Target sequence, the DNA starvation/stationary phase protection protein from Rickettsiales: MGNNISINKEDLNKNYNVLLKLLASEYVLYLNTLSAHWNITGSSFASIHVLLEKQYESIKNIIDDTAERIRILGYKVPVSNSKYLHDAEINNISESLNFIDTVKSLCKSYEDIINLLRQSIKEIEKTDDFGTEDLLVSTLKEHEKSLWMLDSHLQKSA

Starting design, a 71-residue minibinder: NLDIYLTKEEIEDLQKYIVSIFNEIQKLKAELKAMPDPGSKEAKEIEKTIEELYESLAYNLHILFAAQANQ

Structure prediction before any mutation:
């Protein structure tokens, strides 16, 4: 399986570990977003429900792309083993939060994963793994847009 | 490429179930953190339950994603 993409083994392993960490964090972000979608009820919140649905669907696609990249690097994705979910670097959202606090908590979750992505890009930058870098930058841009949209709902409530 | 077909209602029920598992894990983690003796038998039982719930969570997420790919 080896060196098919011209990246040495040490760099492949480093980038694999970066992607595992991202994958775990994306799963938690997905679950937080899905939880918020079902916890925020009533027809008066229809626009936020549509936004949250679009957001967890986008996160699902990112999860799929991240898992695919791990496989392209020559590694297995530990989907049958829940241990990587324990290692996620973003916090769960409490189910008892009101609407405003739920949206604020999601914004914090996005801020945390954006910071992880910025650090991850720096970490893999010198490996010349342009495919992983492109995935991380594309994901960063998507989450920055999602955060901006969530924040606009807080501004409208003010 | 799993051949899992769920109705829209079944997908929504599965999503709600996944959220319930996720919330139970969160509750148990908070209970564990609040315990005076993290090495106690009681704490270790909670840790084991959390591990079992994570396994269930991962399984149900796999089913959900597979069913949504067939939509």
């Amino acid at each position: 399986m080896g060196n098919n993409i011209s990246i040495n083994k040490e760099d492949l392993n480093k980038n694999y570990n970066v992607l595992l960490k991202l994958l775990a964090s994306e799963y938690v972000l997905y679950l937080n977003t899905l939880s918020a979608h079902w916890n925020i009820t009533g027809s008066s919140f229809a626009s936020i429900h549509v936004l949250l649905e679009k957001q967890y669907e986008s996160i699902k696609n990112i999860i799929d792309d991240t898992a695919e990249r791990i496989r392209i690097l020559g590694y297995k994705v530990p989907v049958s083993n829940s241990k990587y979910l324990h290692d996620a670097e973003i916090n769960n959202i409490s189910e008892s939060l009101n609407f405003i606090d739920t949206v604020k908590s999601l914004c914090k979750s996005y801020e945390d994963i954006i910071n992880l992505l910025r650090q991850s890009i720096k970490e893999i930058e010198k490996t010349d793994d342009f495919g992983t870098e492109d995935l991380l930058v594309s994901t960063l841009k998507e989450h920055e847009k999602s955060l901006w949209m969530l924040d606009s709902h807080l501004q409208k409530s003010a | 490429n799993l051949d899992i077909y769920l109705t829209k209602e079944e997908i929504e029920d599965l999503q709600k179930y996944i959220v319930s598992i996720f919330n139970e894990i969160q509750k148990l983690k908070a209970e564990l953190k609040a315990m005076p003796d993290p090495g106690s038998k009681e704490a270790k039982e909670i840790e084991k339950t959390i591990e079992e719930l994570y396994e269930s969570l991962a399984y149900n997420l796999h089913i959900l994603f597979a069913a949504q790919a067939n939509q």

The target site combines helical residues, including Y27, V28, Y30, L31, L34, W38, K60, I63, S82, L85 and H86, with loop residues V79 and I90 to I93. Two binder helices lie across it. In the starting design, helix 1 runs from target W38 past L31 to N92, while helix 2 extends from target H86 past Y27 to K60. All structures and binding outcomes are predictions from modeled interfaces, not measurements. Substitutions always refer to the binder.

## Round 1: I18L

With I18L in helix 1, predicted affinity falls. The isoleucine only grazes target L31 and L34, and leucine keeps just the light contact with L31. Nearby, binder Q15 loses its packing against target W38 and its hydrogen bonds to W38 and Y56. Although helix 2 gains some packing, the change in branching may unsettle this end of helix 1.

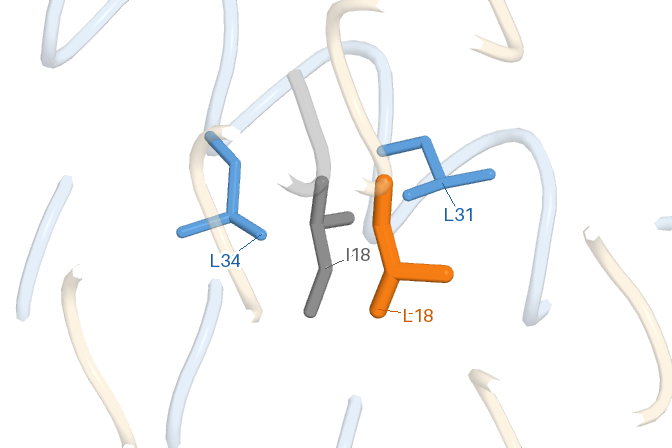
I18L beside target L31 and L34, with the old side chain in gray, the new one in orange and target residues in blue. Only one of the repeated predictions is pictured each time, with dashes for its possible hydrogen bonds; the description keeps to bonds found in a majority of the models.

## Round 2: F65E

F65E in helix 2 makes predicted affinity fall sharply. The phenylalanine rests against target Y27, Y30, K60 and I63, whereas the glutamate variant cannot be placed reliably on the target. A carboxylate is costly to strip of water and probably suits this largely nonpolar patch poorly, even with a lysine nearby.

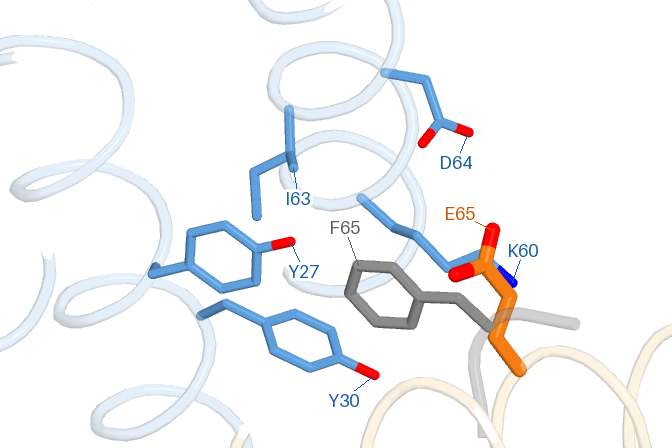
F65E with target Y27, Y30, K60, I63 and D64.

## Round 3: Y54D+L61F

For Y54D+L61F, both in helix 2, predicted affinity falls steeply. Binder Y54 originally covers target S82, L85 and H86, and binder L61 meets target Y27 and Y30. The variant has no dependable binding geometry. Replacing a broad ring with a short acid could remove packing, and phenylalanine could crowd the target tyrosines, but the two effects cannot be separated.

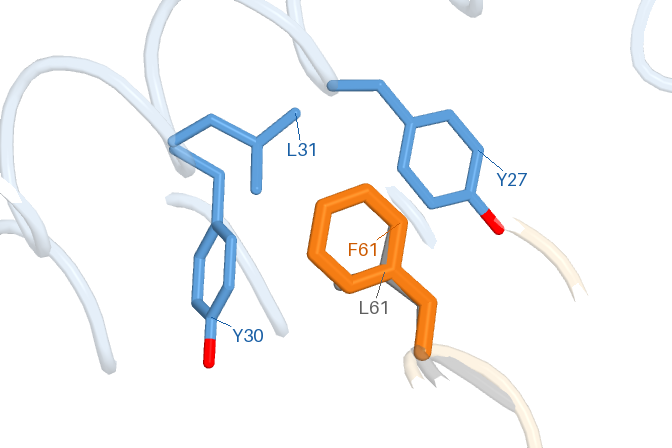
L61F laid onto the earlier design's pose, with target Y27, Y30 and L31.

## Round 4: F22E

F22E in helix 1 brings a large fall in predicted affinity. The original ring lies against target L31 and N92, and with glutamate the arrangement of the complex becomes uncertain. The likely cost is a charge placed where the target leucine needs nonpolar cover.

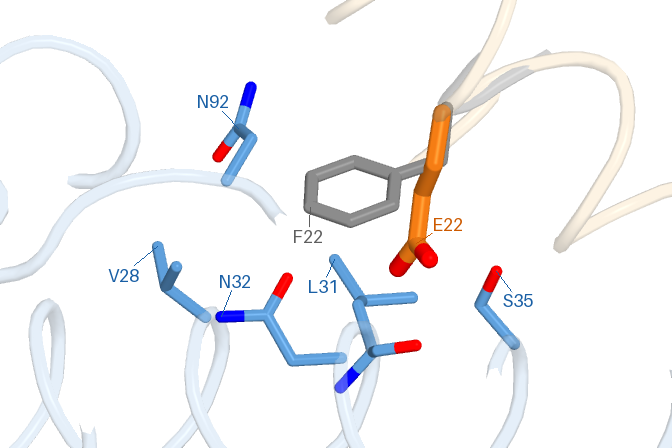
F22E superimposed on the earlier design's pose, with target V28, L31, N32, S35 and N92.

## Round 5: Q26K

When helix 1 takes Q26K, predicted affinity falls. Glutamine leans on target N92, while lysine reaches target I90 and hydrogen-bonds to the backbone of I93. Meanwhile, binder F22 loses target N92, and binder Q15 loses its bond to target Y56. The new loop contacts apparently do not repay those given up.

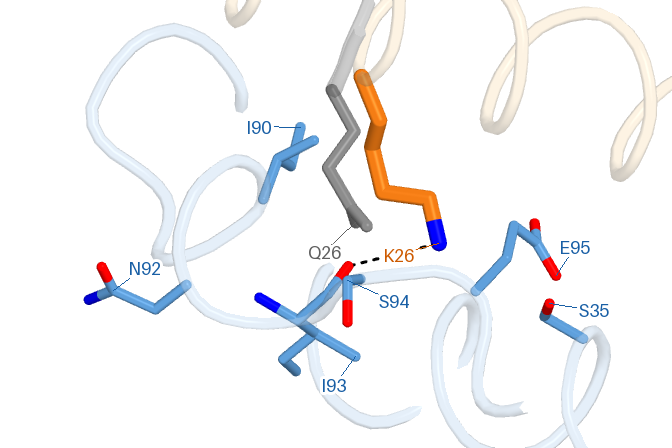
Q26K near target I90, N92 and I93.

## Round 6: F22H+M35I

The pair F22H+M35I causes predicted affinity to fall. Histidine stays against target L31 and trades packing with N92 for a hydrogen bond to N32, while binder Q15 loses its bond to target W38. Binder position 35 lies in a loop and makes no lasting target contact with either side chain. The more polar ring at 22 is thus the likelier cause, although an indirect effect of M35I remains possible.

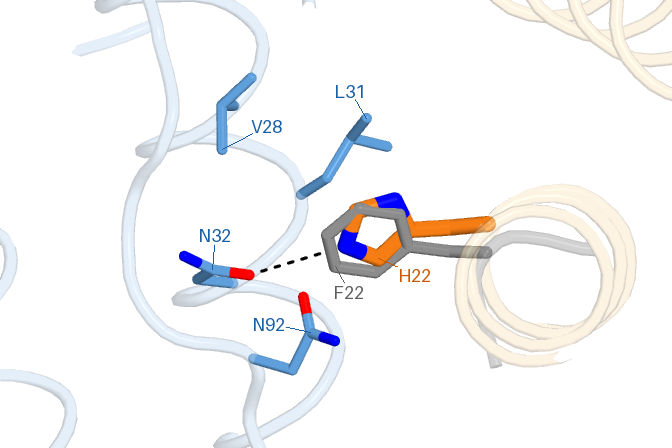
F22H among target V28, L31, N32 and N92.

## Round 7: Q15M+E55H

With Q15M+E55H, one substitution in each helix, predicted affinity falls. Methionine preserves the packing against target L34 and W38 but cannot replace the glutamine's hydrogen bonds to W38 and Y56. At binder position 55, histidine turns a glancing contact with target S82 into a hydrogen bond and adds another to the backbone of S80. Packing elsewhere is both gained and lost, so neither substitution can be blamed alone. The starting design remains the best design so far.

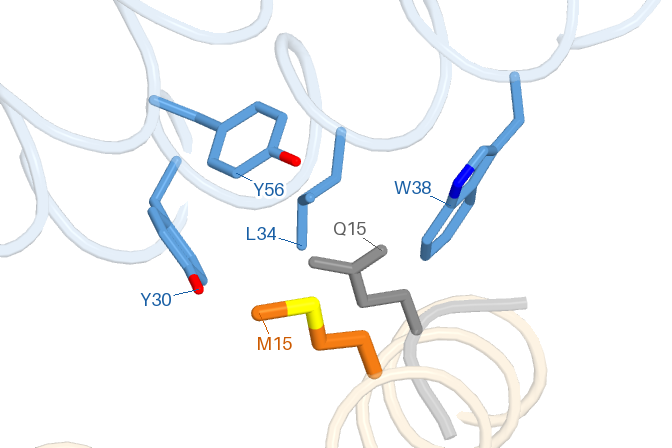
Q15M with target Y30, L34, W38 and Y56.

## Round 8: F22L

With F22L in helix 1, predicted affinity rises. Leucine keeps the ring's partners, target L31 and N92, and binder I18 and V19 now also close onto target L31. Binder Q15 shifts its hydrogen bonding from target W38 and Y56 to Y30, and binder E12 leaves target W38. A smaller side chain that is still nonpolar may let the helix settle around target L31. F22L is carried forward.

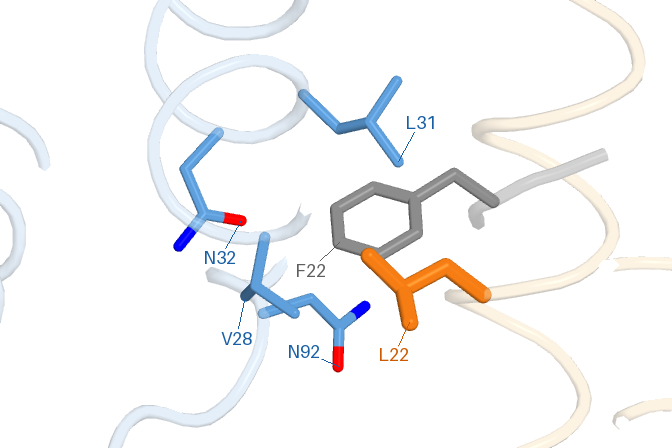
F22L among target V28, L31, N32 and N92.

## Round 9: N23R+Y54E

N23R+Y54E leaves predicted affinity about the same. In helix 1, asparagine hydrogen-bonds to target N92 and E95, whereas arginine bonds to target N32 and S35 and lies along E95. In helix 2, glutamate gives up the tyrosine's contact with target L85 but stays against H86 and forms a hydrogen bond with it. Further bonds appear elsewhere along the interface without net benefit, perhaps because they only offset lost packing. Neither substitution is kept.

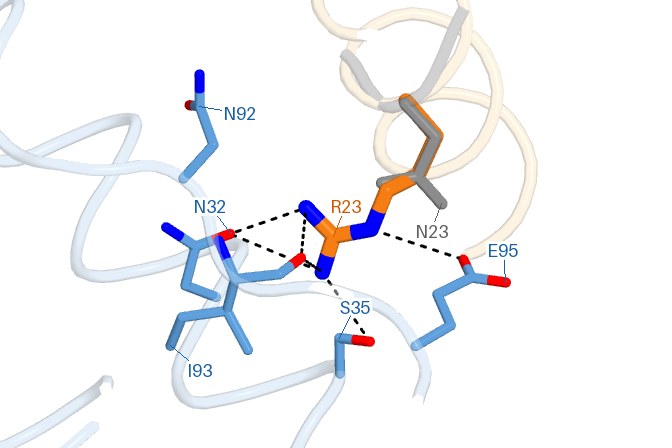
N23R near target N32, S35, N92 and E95.

## Round 10: I18L+E55D

The pair I18L+E55D causes predicted affinity to rise. Leucine at 18 sits against target L31, as isoleucine does in the best design so far. In helix 2, aspartate hydrogen-bonds to target S82, which glutamate only brushes, so the shorter acid may place its carboxylate better for the serine hydroxyl. I18L is unfavorable alone in round 1, which points toward E55D, although that test has phenylalanine at 22. Both substitutions are carried forward.

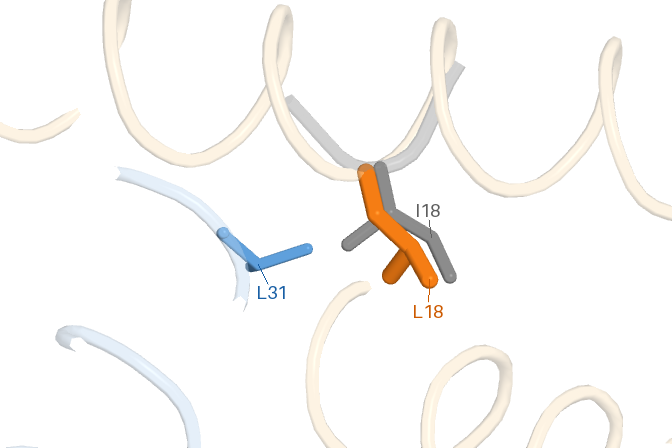
I18L beside target L31.

## Round 11: L22F

After the reversion L22F, predicted affinity is essentially unchanged. Both side chains contact target V28 and L31, and binder Q26 picks up target I93. Leucine is retained, but its earlier advantage seems to depend on the surrounding sequence. This variant also differs from that of round 1 only by E55D and fares better, which supports a real contribution from the aspartate.

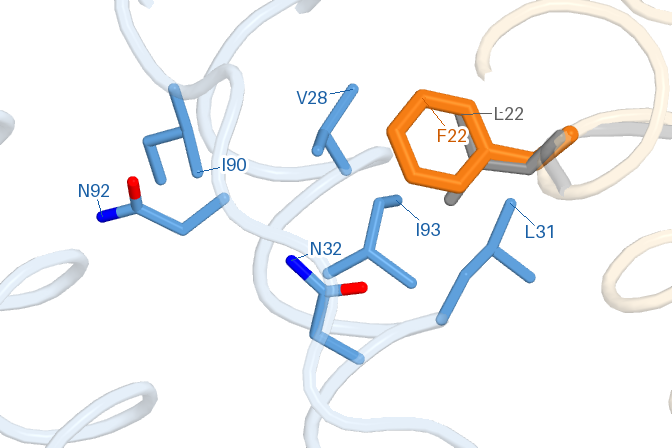
L22F with target V28, L31, I90, N92 and I93.

## Round 12: E51Q+Y59F

With E51Q+Y59F in helix 2, predicted affinity holds roughly steady. Two marginal contacts become firmer: glutamine hydrogen-bonds to target S82, and phenylalanine settles against target V79. These contacts do not explain the lack of benefit, and the pair is not retained.

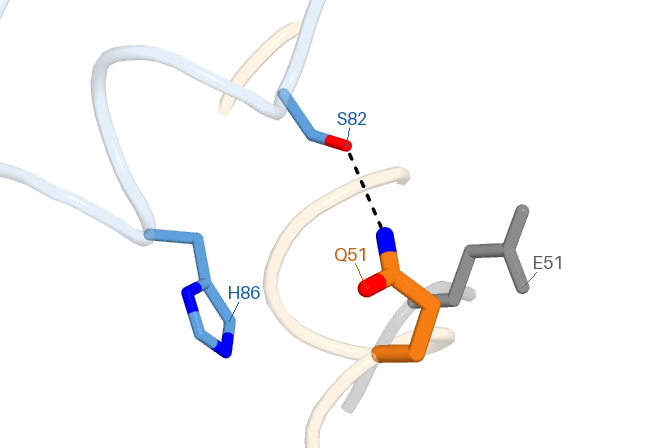
E51Q near target S82 and H86.

## Round 13: A58P

When helix 2 takes A58P, predicted affinity falls sharply. Alanine fits against target S82, while proline meets target Y27, V79 and L85 and the binder shifts on the site. Binder Q15 loses its bond to target Y30, and binder L61 and H62 come away from target L85 and V79, respectively. Proline lacks the backbone amide hydrogen that a helix uses, so it probably distorts the segment that presents these side chains.

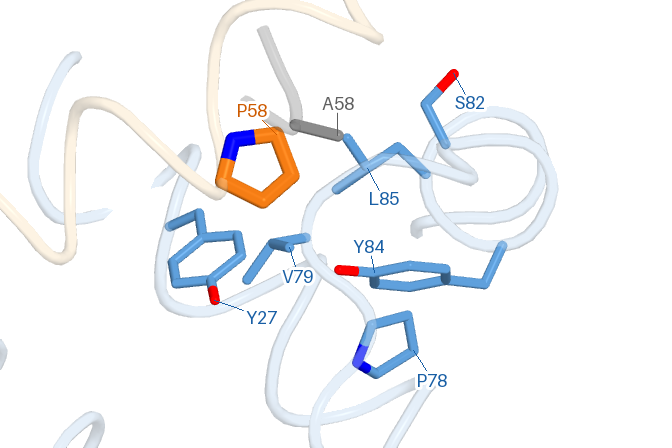
A58P among target Y27, V79, S82 and L85.

## Round 14: Q68L

Q68L, near the end of helix 2, brings a rise in predicted affinity. Glutamine hydrogen-bonds to target Y30 and lies against K60, and leucine keeps only the latter contact. The hydrocarbon stem of lysine is a reasonable partner for leucine, which also favors helices, and the lost bond may be worth little where water competes for it. Q68L is carried forward.

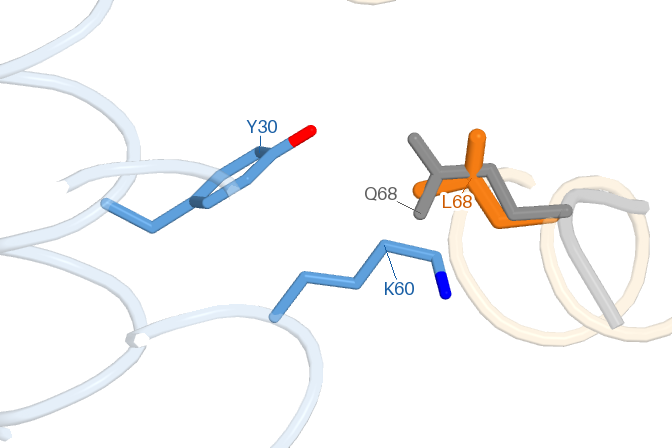
Q68L beside target Y30 and K60.

## Round 15: L22H

With L22H, predicted affinity falls. Leucine contacts target V28, L31 and I90. Histidine keeps the first two, exchanges I90 for N92 and adds hydrogen bonds to target N32 and N92. Binder V19 and Q26 also lose their packing with target S35 and I90, respectively. Made alone here, the substitution supports the reading of round 6: extra hydrogen bonds seem not to compensate for polarity in this nonpolar spot.

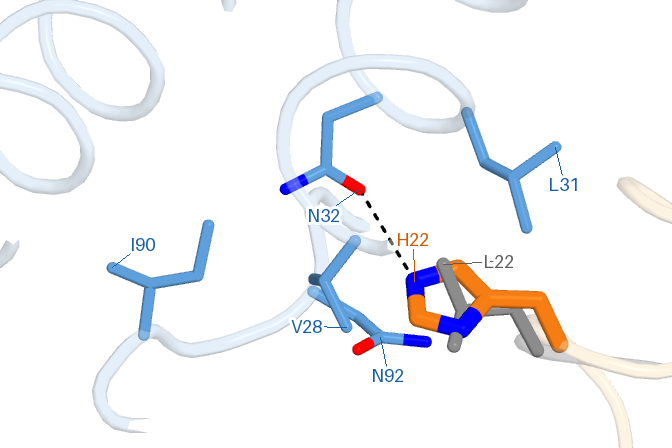
L22H among target V28, L31, N32, I90 and N92.

## Round 16: F65M

F65M in helix 2 makes predicted affinity fall. Methionine still reaches target Y27 and I63 but misses Y30 and K60, which the ring also covers, and helix 1 loses packing with target I90. The penalty is milder than that of glutamate in round 2, suggesting that nonpolar character meets part of the need and a broad, rigid ring supplies more.

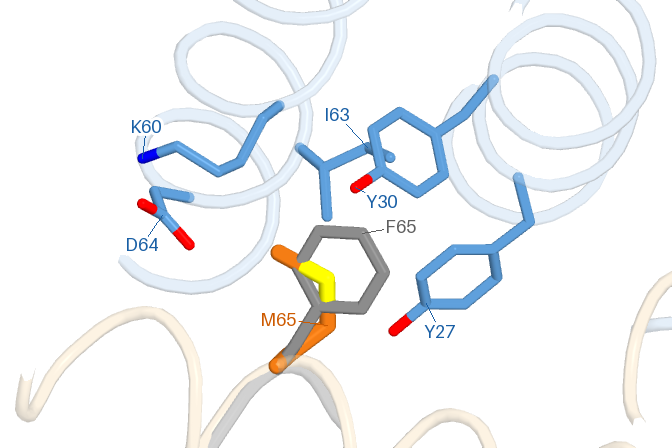
F65M with target Y27, Y30, K60, I63 and D64.

## Round 17: L61W

For L61W in helix 2, predicted affinity falls. Leucine bridges target Y27 and L85, while tryptophan holds only Y27. The neighboring binder F65 loses target Y27, and binder V19 loses target S35. The indole is probably too bulky for this space and disturbs the ring one turn away.

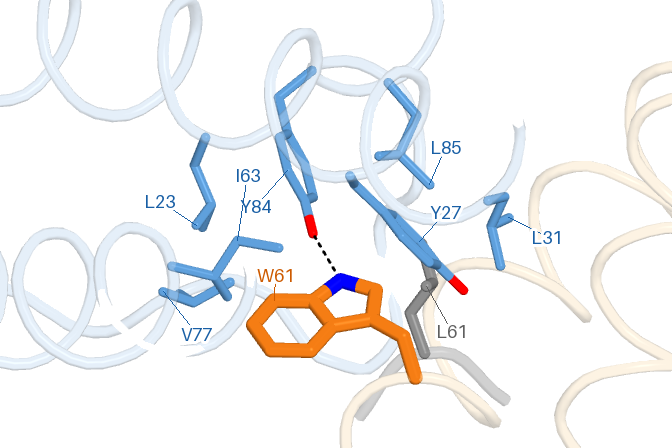
L61W among target Y27, L31, I63, Y84 and L85.

## The final design and what the predictions favor

The best design overall is that of round 14. It carries I18L+F22L+E55D+Q68L, its modeled interface is confident, and its predicted affinity is far above that of the starting design.

Final sequence: NLDIYLTKEEIEDLQKYLVSILNEIQKLKAELKAMPDPGSKEAKEIEKTIEELYDSLAYNLHILFAALANQ

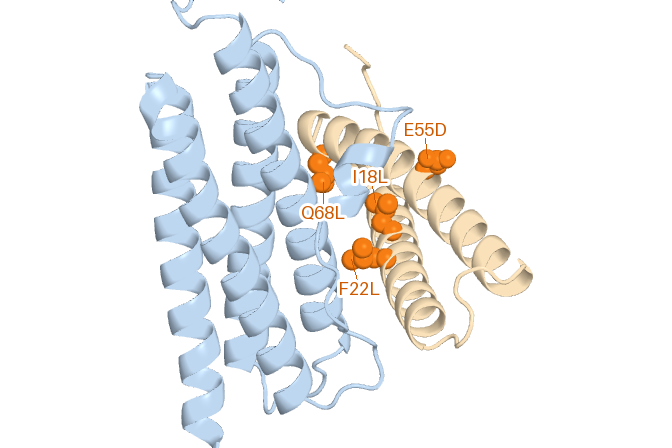
The final complex, with the target in pale blue, the binder in pale orange and side chains that differ from the start as orange spheres.

On helix 1, the predictions favor nonpolar side chains at 18, 19 and 22 around target L31. Position 22 takes leucine, or phenylalanine in a suitable background, and nothing shows leucine to be superior to isoleucine at 18. Flanking these, binder Q15 hydrogen-bonds to target Y30 and lies against L34 and W38, while binder Q26 meets the target loop at I90 and N92.

On helix 2, they favor phenylalanine at 65 across target Y27, Y30, K60 and I63, a medium-sized leucine at 61 between target Y27 and L85, and another leucine at 68 along target K60. Near target S82, they favor a helix-compatible alanine at 58 and a short hydrogen-bond acceptor, aspartate, at 55. Binder positions 23, 51, 54 and 59 tolerate some change, though they are tested only in pairs.

The predictions argue against glutamate at 22 or 65, histidine at 22, lysine at 26, proline at 58, tryptophan at 61 and methionine at 65, as well as the pairs Y54D+L61F and Q15M+E55H. Overall, they favor well-fitted nonpolar packing on intact helices, with hydrogen bonds added only where that packing is preserved.